Engineer: Which surface of the target, a protein adenylyltransferase, does this nanobody cover? Here are the sequences, each numbered sequentially rather than by an antibody scheme.

Target: MMKFNEIKQMLAEHKQELKDKFRVKEIGVFGSYIRGKETEKSDVDMLVEFYGPPGWEFIDLEDYLSNLIGVKVDLVMKTALKPRIGKHILREVQYI

Starting binder: EVQLVESGGGLVQAGGSLRLSCVASGIIDDLGAVAWYRQPPGNERDWVATIAYDEPNYADSVKGRFTVSRDNAKNTLYLQMNSLEPEDTATYYCWDYANKIWGQGTLVTVSS

Co-folded model of the target and the binder:
């Protein structure tokens, strides 16, 4: 089972591709993987911000990250966060 | 529970216009970032336009012909489609980034 530090390293190694191909401005991890409470069935929760409104990038990026990590990625767009729920995510997220 | 329902599709001659609507129900807050996709017959779903707050973005194939907009008071997303071409024939879906849900789709057929 992949741990947060391994996920962080893989994202860092691909950071330029994420920027160039998917227009990712910033990406981070939150949820069970940050707290060390993940199971083998846990999704990896990721928070993303793009350089402007995404087109094809959001859905394709979620699939790309899932294939890269080998675990289902649940991608959340930072600019779509609702204020009441979003505060919790923003406090725990660790950006790459 | 959030639901998206598209309407406004139909049969139109090439060069014509249609306006699609997508009504969101079960929303507590305003729509934040929403998009239109389309699926031509026998093909994959393809991105058409996104609007995030007041900033739109368009696929190259529709730029200048389509306009995305929204009415937050009605929780409704619009797609104004002008100068329609047979290649625009597809089922059109709306997408909500916050809830990660699709609508059921509305069929647009453009005849030559």
């Amino acid at each position: 089972m992949m741990k947060f530090n391994e996920i962080k390293q893989m994202l860092a190694e691909h950071k330029q591709e994420l920027k160039d191909k998917f227009r990712v401005k910033e990406i981070g991890v939150f949820g069970s993987y940050i707290r060390g409470k993940e199971t083998e069935k846990s999704d990896v929760d990721m928070l993303v911000e793009f350089y402007g409104p995404p087109g094809w990038e959001f859905i394709d990026l979620e699939d790309y990250l899932s294939n890269l990590i080998g675990v289902k990625v649940d991608l959340v767009m930072k600019t779509a966060l609702k204020p009441r729920i979003g505060k919790h995510i923003l406090r725990e997220v660790q950006y790459i | 529970e959030v639901q998206l329902v598209e309407s406004g599709g139909g049969l139109v001659q090439a060069g014509g216009s249609l306006r699609l609507s997508c009504v969101a129900s079960g929303i507590i807050d305003d729509l934040g970032a929403v998009a239109w996709y389309r699926q031509p017959p026998g093909n994959e779903r393809d991105w058409v336009a996104t609007i995030a707050y007041d900033e739109p973005n368009y696929a190259d194939s529709v730029k200048g012909r389509f306009t995305v907009s929204r009415d937050n008071a009605k929780n409704t997303l619009y797609l104004q489609m002008n100068s329609l071409e047979p290649e625009d024939t597809a089922t059109y879906y709306c997408w909500d980034y916050a809830n990660k849900i699709w609508g059921q789709g509305t069929l647009v057929t453009v005849s030559s």

Analyst: It covers a largely hydrophobic patch running from the target's P53, P54 and G55 loop through helical W56, F58 and I59 to M77, T79 and A80, with acidic E62 and D74 alongside. All structures and binding outcomes here are computed, not measured.

Engineer: Take the starting binder as the parent sequence, replaced whenever a mutant is predicted to beat it. How would you categorise A to Y at position 98 with K to L at position 100?

Analyst: Strongly affinity-reducing, by prediction. In CDR3, A98 rests against target A80, while K100 lies along target F58, forms salt bridges with E62 and D74, and hydrogen-bonds to the L75 backbone. Leucine cannot make those polar links and tyrosine may crowd A80, but the mutant has no reliable pose to check.

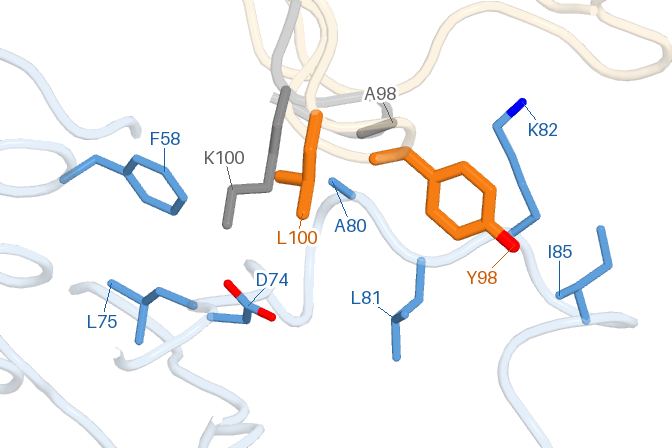
Positions 98 (A to Y) and 100 (K to L) near target F58, D74 and A80, with old side chains gray, new ones orange and target residues blue. Throughout, dashed lines are the polar contacts of just the one model drawn; the text counts only contacts that most of the models share.

Engineer: With T to I at position 50 and A to S at position 52, is the mutant expected to keep, gain or lose binding?

Analyst: Likely to lose binding. In CDR2, T50 touches target P53 and P54 and hydrogen-bonds to the P54 backbone; isoleucine keeps only the nonpolar P54 contact. Position 52 trades target P53 for a graze of T79, and binder E55 also leaves P53. That looser grip probably outweighs binder K100's added packing against target E62.

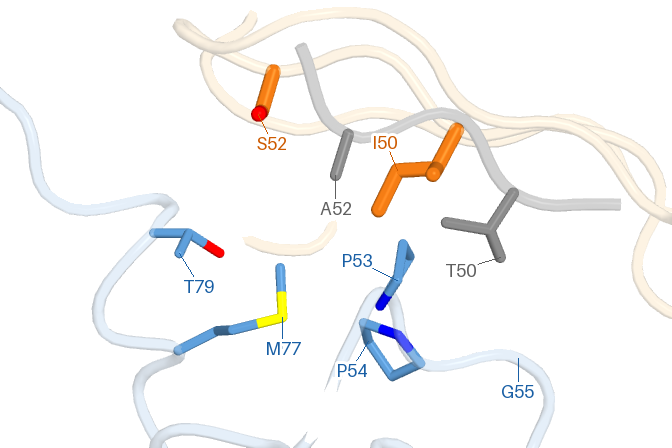
Positions 50 (T to I) and 52 (A to S) near target P53, P54 and T79.

Engineer: Does K to M at position 100 reduce predicted affinity?

Analyst: Yes, it does, and the mutant's placement is uncertain. Methionine is about as long as lysine but uncharged, which suggests that covering target F58 is not enough without an amino group for E62, D74 and the L75 backbone.

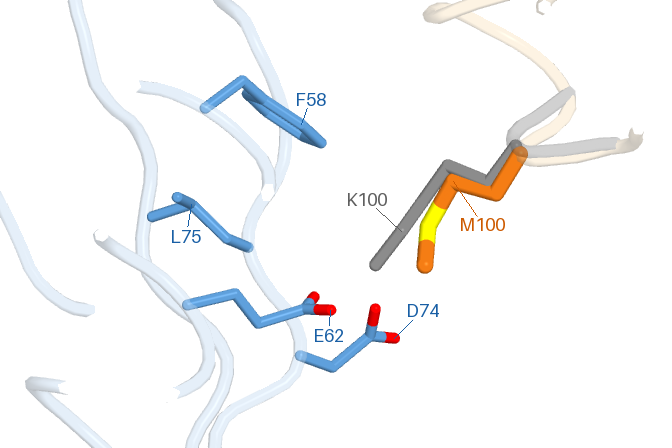
K to M at position 100, overlaid on the parent's pose, near target F58, E62 and D74.

Engineer: Where would you class T to W at position 50, Y to T at position 53 and Y to V at position 97 together?

Analyst: As sharply affinity-reducing in the prediction, with no dependable pose. In the parent, binder Y53 touches and hydrogen-bonds to target T79, and Y97 spans target P54, F58 and M77. Valine may underfill that space, and tryptophan may crowd the proline loop at T50's site, but the effects are inseparable.

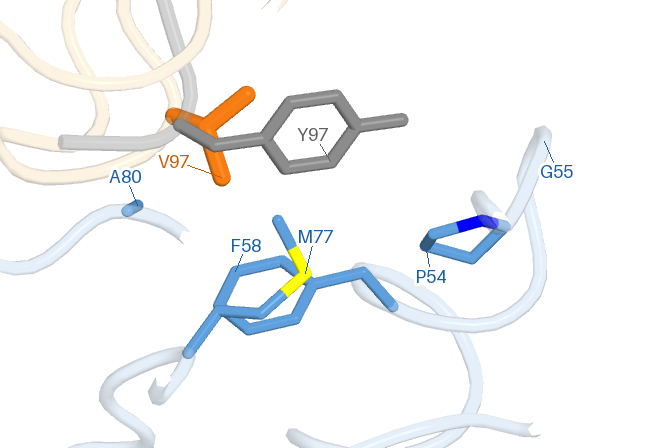
Y to V at position 97 near target P54, F58 and M77.

Engineer: What is expected of Y to R at position 97 with N to L at position 99?

Analyst: Likely to lose much of its binding. Binder N99 has no lasting contact to give up, whereas arginine would replace Y97's ring with a charge among hydrophobic target residues. That is a plausible cause, though the mutant cannot be placed reliably.

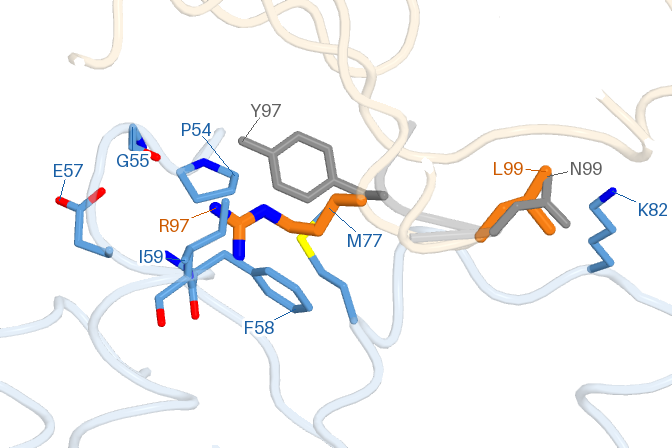
Positions 97 (Y to R) and 99 (N to L), overlaid on the parent's pose, near target F58, M77 and K82.

Engineer: Does N to A at position 57 lower affinity?

Analyst: No, it raises predicted affinity greatly, and this becomes the parent sequence. Alanine gives up this CDR2 position's hydrogen bond to the target P53 backbone but still touches the proline. Framework Y37 and R45 now reach target W56, and binder Y97 hydrogen-bonds to the target G55 backbone. A small nonpolar side chain seems to let the whole interface settle better.

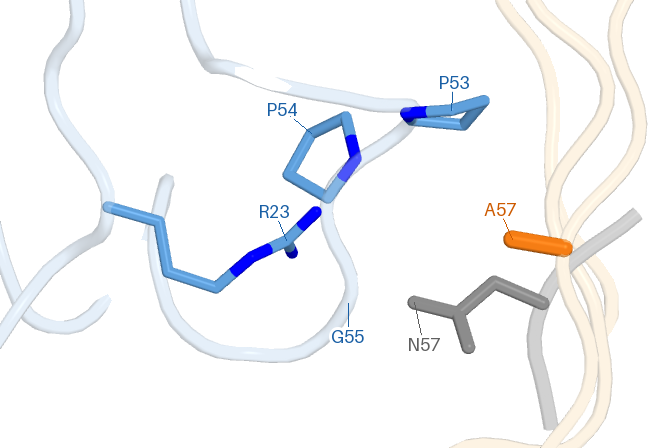
N to A at position 57 near target P53, P54 and G55.

Engineer: Categorise P to I at position 56, A to N at position 57 and N to R at position 99 combined.

Analyst: Predicted to be affinity-reducing. Position 56 skims target P53 either way, and arginine loses N99's faint contact with target K82, perhaps through charge repulsion. Asparagine restores its bond to P53 and binder W47 gains target W56, yet undoing the helpful alanine is the natural suspect.

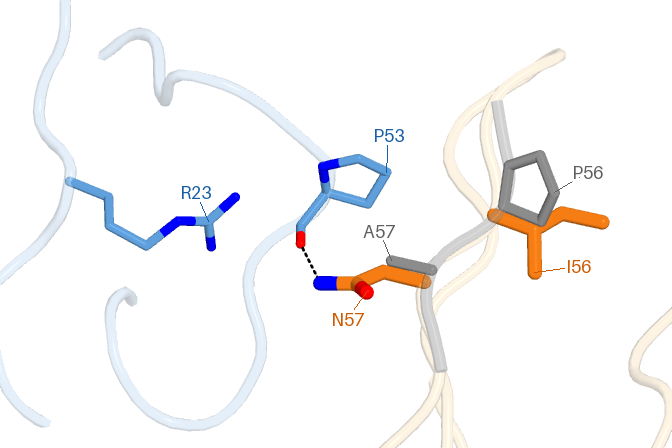
Positions 56 (P to I) and 57 (A to N) near target R23 and P53.

Engineer: Should A to F at position 57 keep, gain or lose binding?

Analyst: Likely to lose heavily. Phenylalanine still touches target P53, but binder T50 and A52 lose that proline, and binder Y53 loses target T79. The large ring seems to lever CDR2 away.

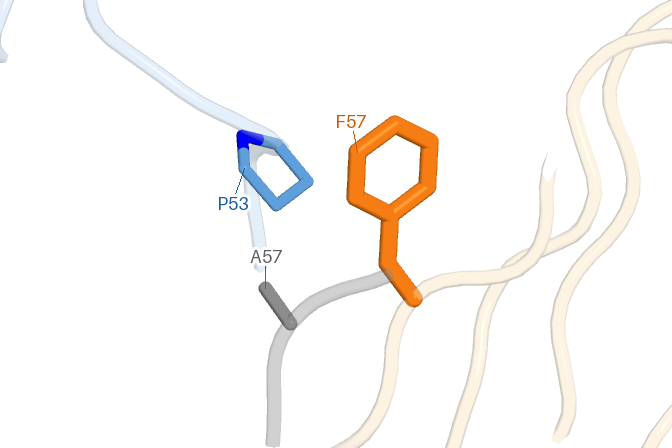
A to F at position 57 beside target P53.

Engineer: Does A to S at position 57 reduce affinity?

Analyst: Yes, the predicted drop is large. Serine keeps the contact with target P53 and, like asparagine, hydrogen-bonds to its backbone, while binder Y37, R45 and W102 all lose target W56. Smallness alone is not enough; that bond may hold the binder in a less favorable position.

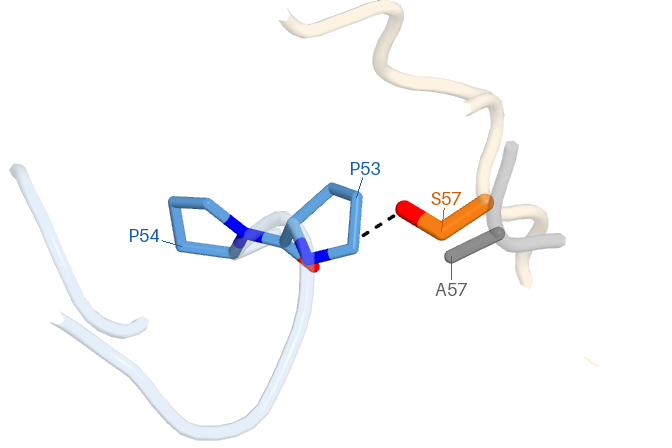
A to S at position 57 near target P53 and P54.

Engineer: Which category fits D to L at position 29, Y to W at position 97 and N to D at position 99?

Analyst: Strongly affinity-reducing, as modelled, with no trustworthy pose. In the parent, CDR1's D29 lies against target K82 and P83, and N99 brushes K82. Leucine removes a charge suited to that lysine, and tryptophan may overfill Y97's site between target P54, F58 and M77, but no single mutation can be blamed.

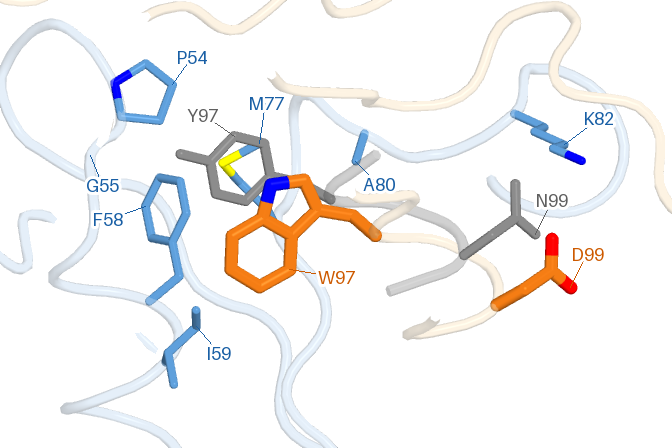
Positions 97 (Y to W) and 99 (N to D) near target P54, F58 and K82.

Engineer: How is binding expected to respond to A to Y at position 33, T to I at position 50 and K to I at position 100?

Analyst: Likely to fall steeply, and the binding arrangement is unresolved. Binder A33 sits against target A80, where tyrosine may not fit. The isoleucines can supply neither T50's hydrogen bond nor K100's salt bridges, so all three are suspects.

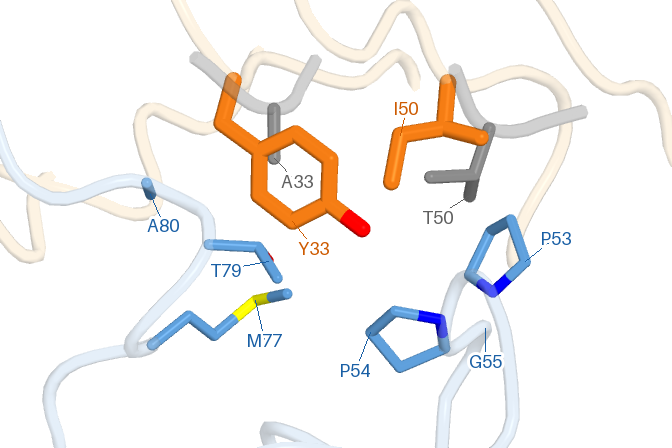
Positions 33 (A to Y) and 50 (T to I) near target P54, T79 and A80.

Engineer: Do Y to G at position 53, P to T at position 56 and Y to F at position 97 weaken binding?

Analyst: No, they strengthen it in the prediction, and all three enter the parent sequence. Glycine abandons target T79, and threonine skims target P53 as proline does. Phenylalanine loses tyrosine's hydrogen bonds to the target P54 and G55 backbone but still fits against P54, F58 and M77, so the ring appears sufficient. The contacts don't explain the gain.

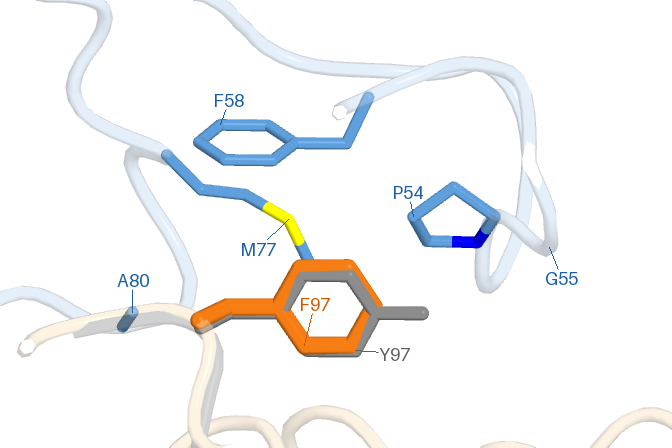
Y to F at position 97 near target P54, F58 and M77.

Engineer: How do you classify L to G at position 31?

Analyst: Severely affinity-reducing, by computation. Binder L31 has no stable target contact, and glycine only grazes target T79 and A80, while binder A33 loses A80. Leucine may support the shape of CDR1, which flexible glycine would loosen.

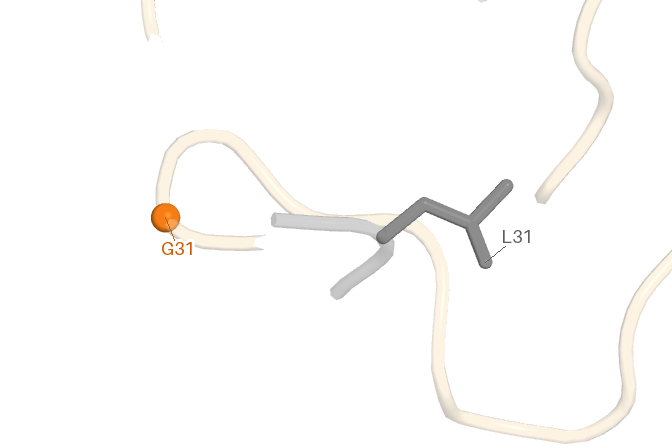
L to G at position 31, with the parent overlaid on the mutant's pose and no target residue close enough to draw.

Engineer: Is V to M at position 34 with F to Y at position 97 expected to keep, gain or lose binding?

Analyst: Likely to lose binding. Neither residue at 34 engages the target, and tyrosine adds a hydrogen bond to the target P54 backbone. Binder Y37 gains target I59 but loses G55 and W56, and binder A33 loses target A80. Methionine may disturb its neighbors from within the fold.

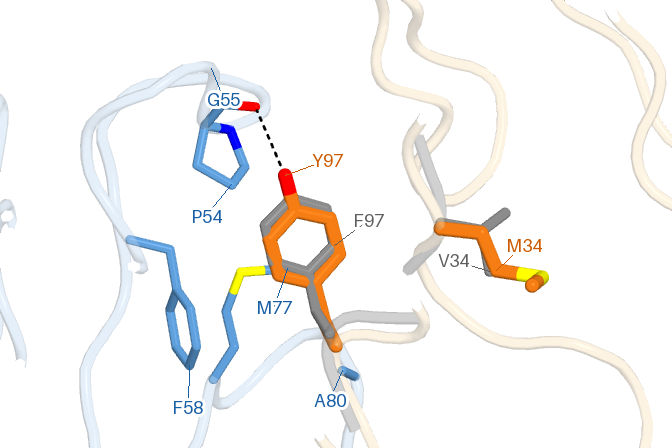
Positions 34 (V to M) and 97 (F to Y) with target P54, F58 and A80.

Engineer: Does G to L at position 32 with N to E at position 99 cost affinity?

Analyst: No, predicted affinity rises, and both join the parent sequence. Where glycine only brushes target T79, leucine nestles against A80 and K82, adding nonpolar contact. Glutamate brings an opposite charge lightly against K82, where N99 has no persistent contact. Either or both could contribute.

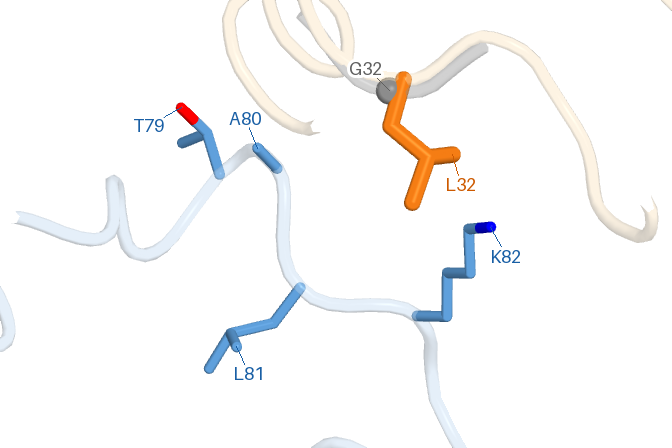
G to L at position 32 near target T79, A80 and K82.

Engineer: Categorise F to Y at position 97 alone.

Analyst: Affinity-neutral, by prediction, so the parent stays. Tyrosine keeps the ring contacts and adds hydrogen bonds to the target P54 and G55 backbone, which may merely repay the cost of burying a hydroxyl. This points to methionine 34 behind the earlier loss, although the parent differs.

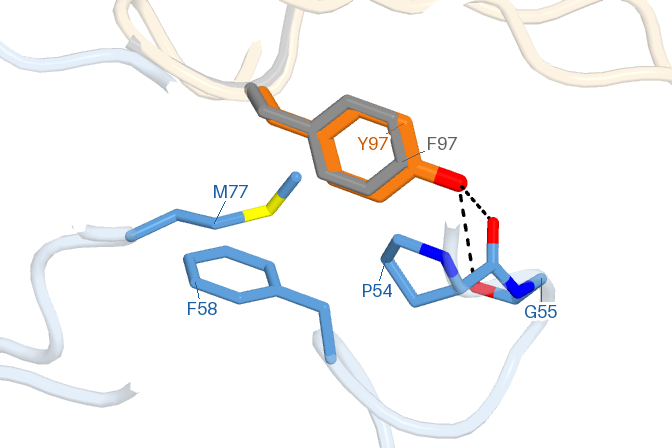
F to Y at position 97 near target P54, G55 and F58.

Engineer: What is the expectation for I to L at position 27, D to S at position 30 and E to D at position 55?

Analyst: Likely to keep binding about level, leaving the parent unchanged. Positions 27 and 30 lose only glancing contacts with target K82, and aspartate touches target P53 as glutamate does. These positions seem tolerant of modest changes.

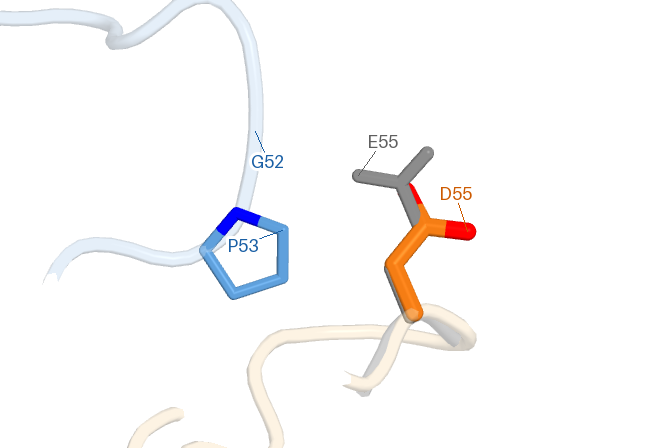
E to D at position 55 near target G52 and P53.

Engineer: Which design is best overall?

Analyst: The one carrying L32, G53, T56, A57, F97 and E99, which has a confidently modelled interface and far better predicted binding than the start.

Final binder: EVQLVESGGGLVQAGGSLRLSCVASGIIDDLLAVAWYRQPPGNERDWVATIAGDETAYADSVKGRFTVSRDNAKNTLYLQMNSLEPEDTATYYCWDFAEKIWGQGTLVTVSS

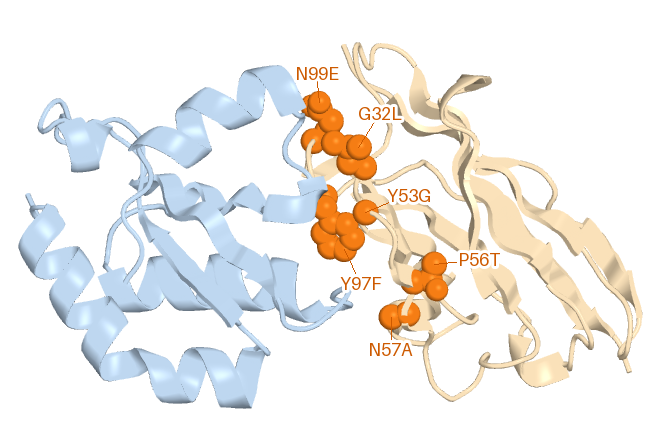
The final complex, with the target pale blue, the binder pale orange and side chains that differ from the start as orange spheres.

Engineer: What does this target want from a binder?

Analyst: The predictions favor an aromatic core: F or Y at binder position 97 against target P54, F58 and M77, with binder Y37, R45, W47, W95 and W102 covering the target's stretch from G55 to I59. They favor lysine at 100 for the acidic E62 and D74. Along the target's proline loop, they prefer alanine at 57 and retain T50, with its backbone hydrogen bond, and A52. Around target A80 and K82, the best design uses A33, hydrophobic L32 and acidic D29 and E99.

They disfavor bulk or hydrogen-bonding side chains at 57, losing the charge at 100, and glycine at 31. Larger residues at 33, 34, 50 and 98, and V, R or W at 97, are suspect, though seen only in combinations. An extra hydrogen bond is no gain in itself; what seems to count is keeping the surrounding interface closely fitted.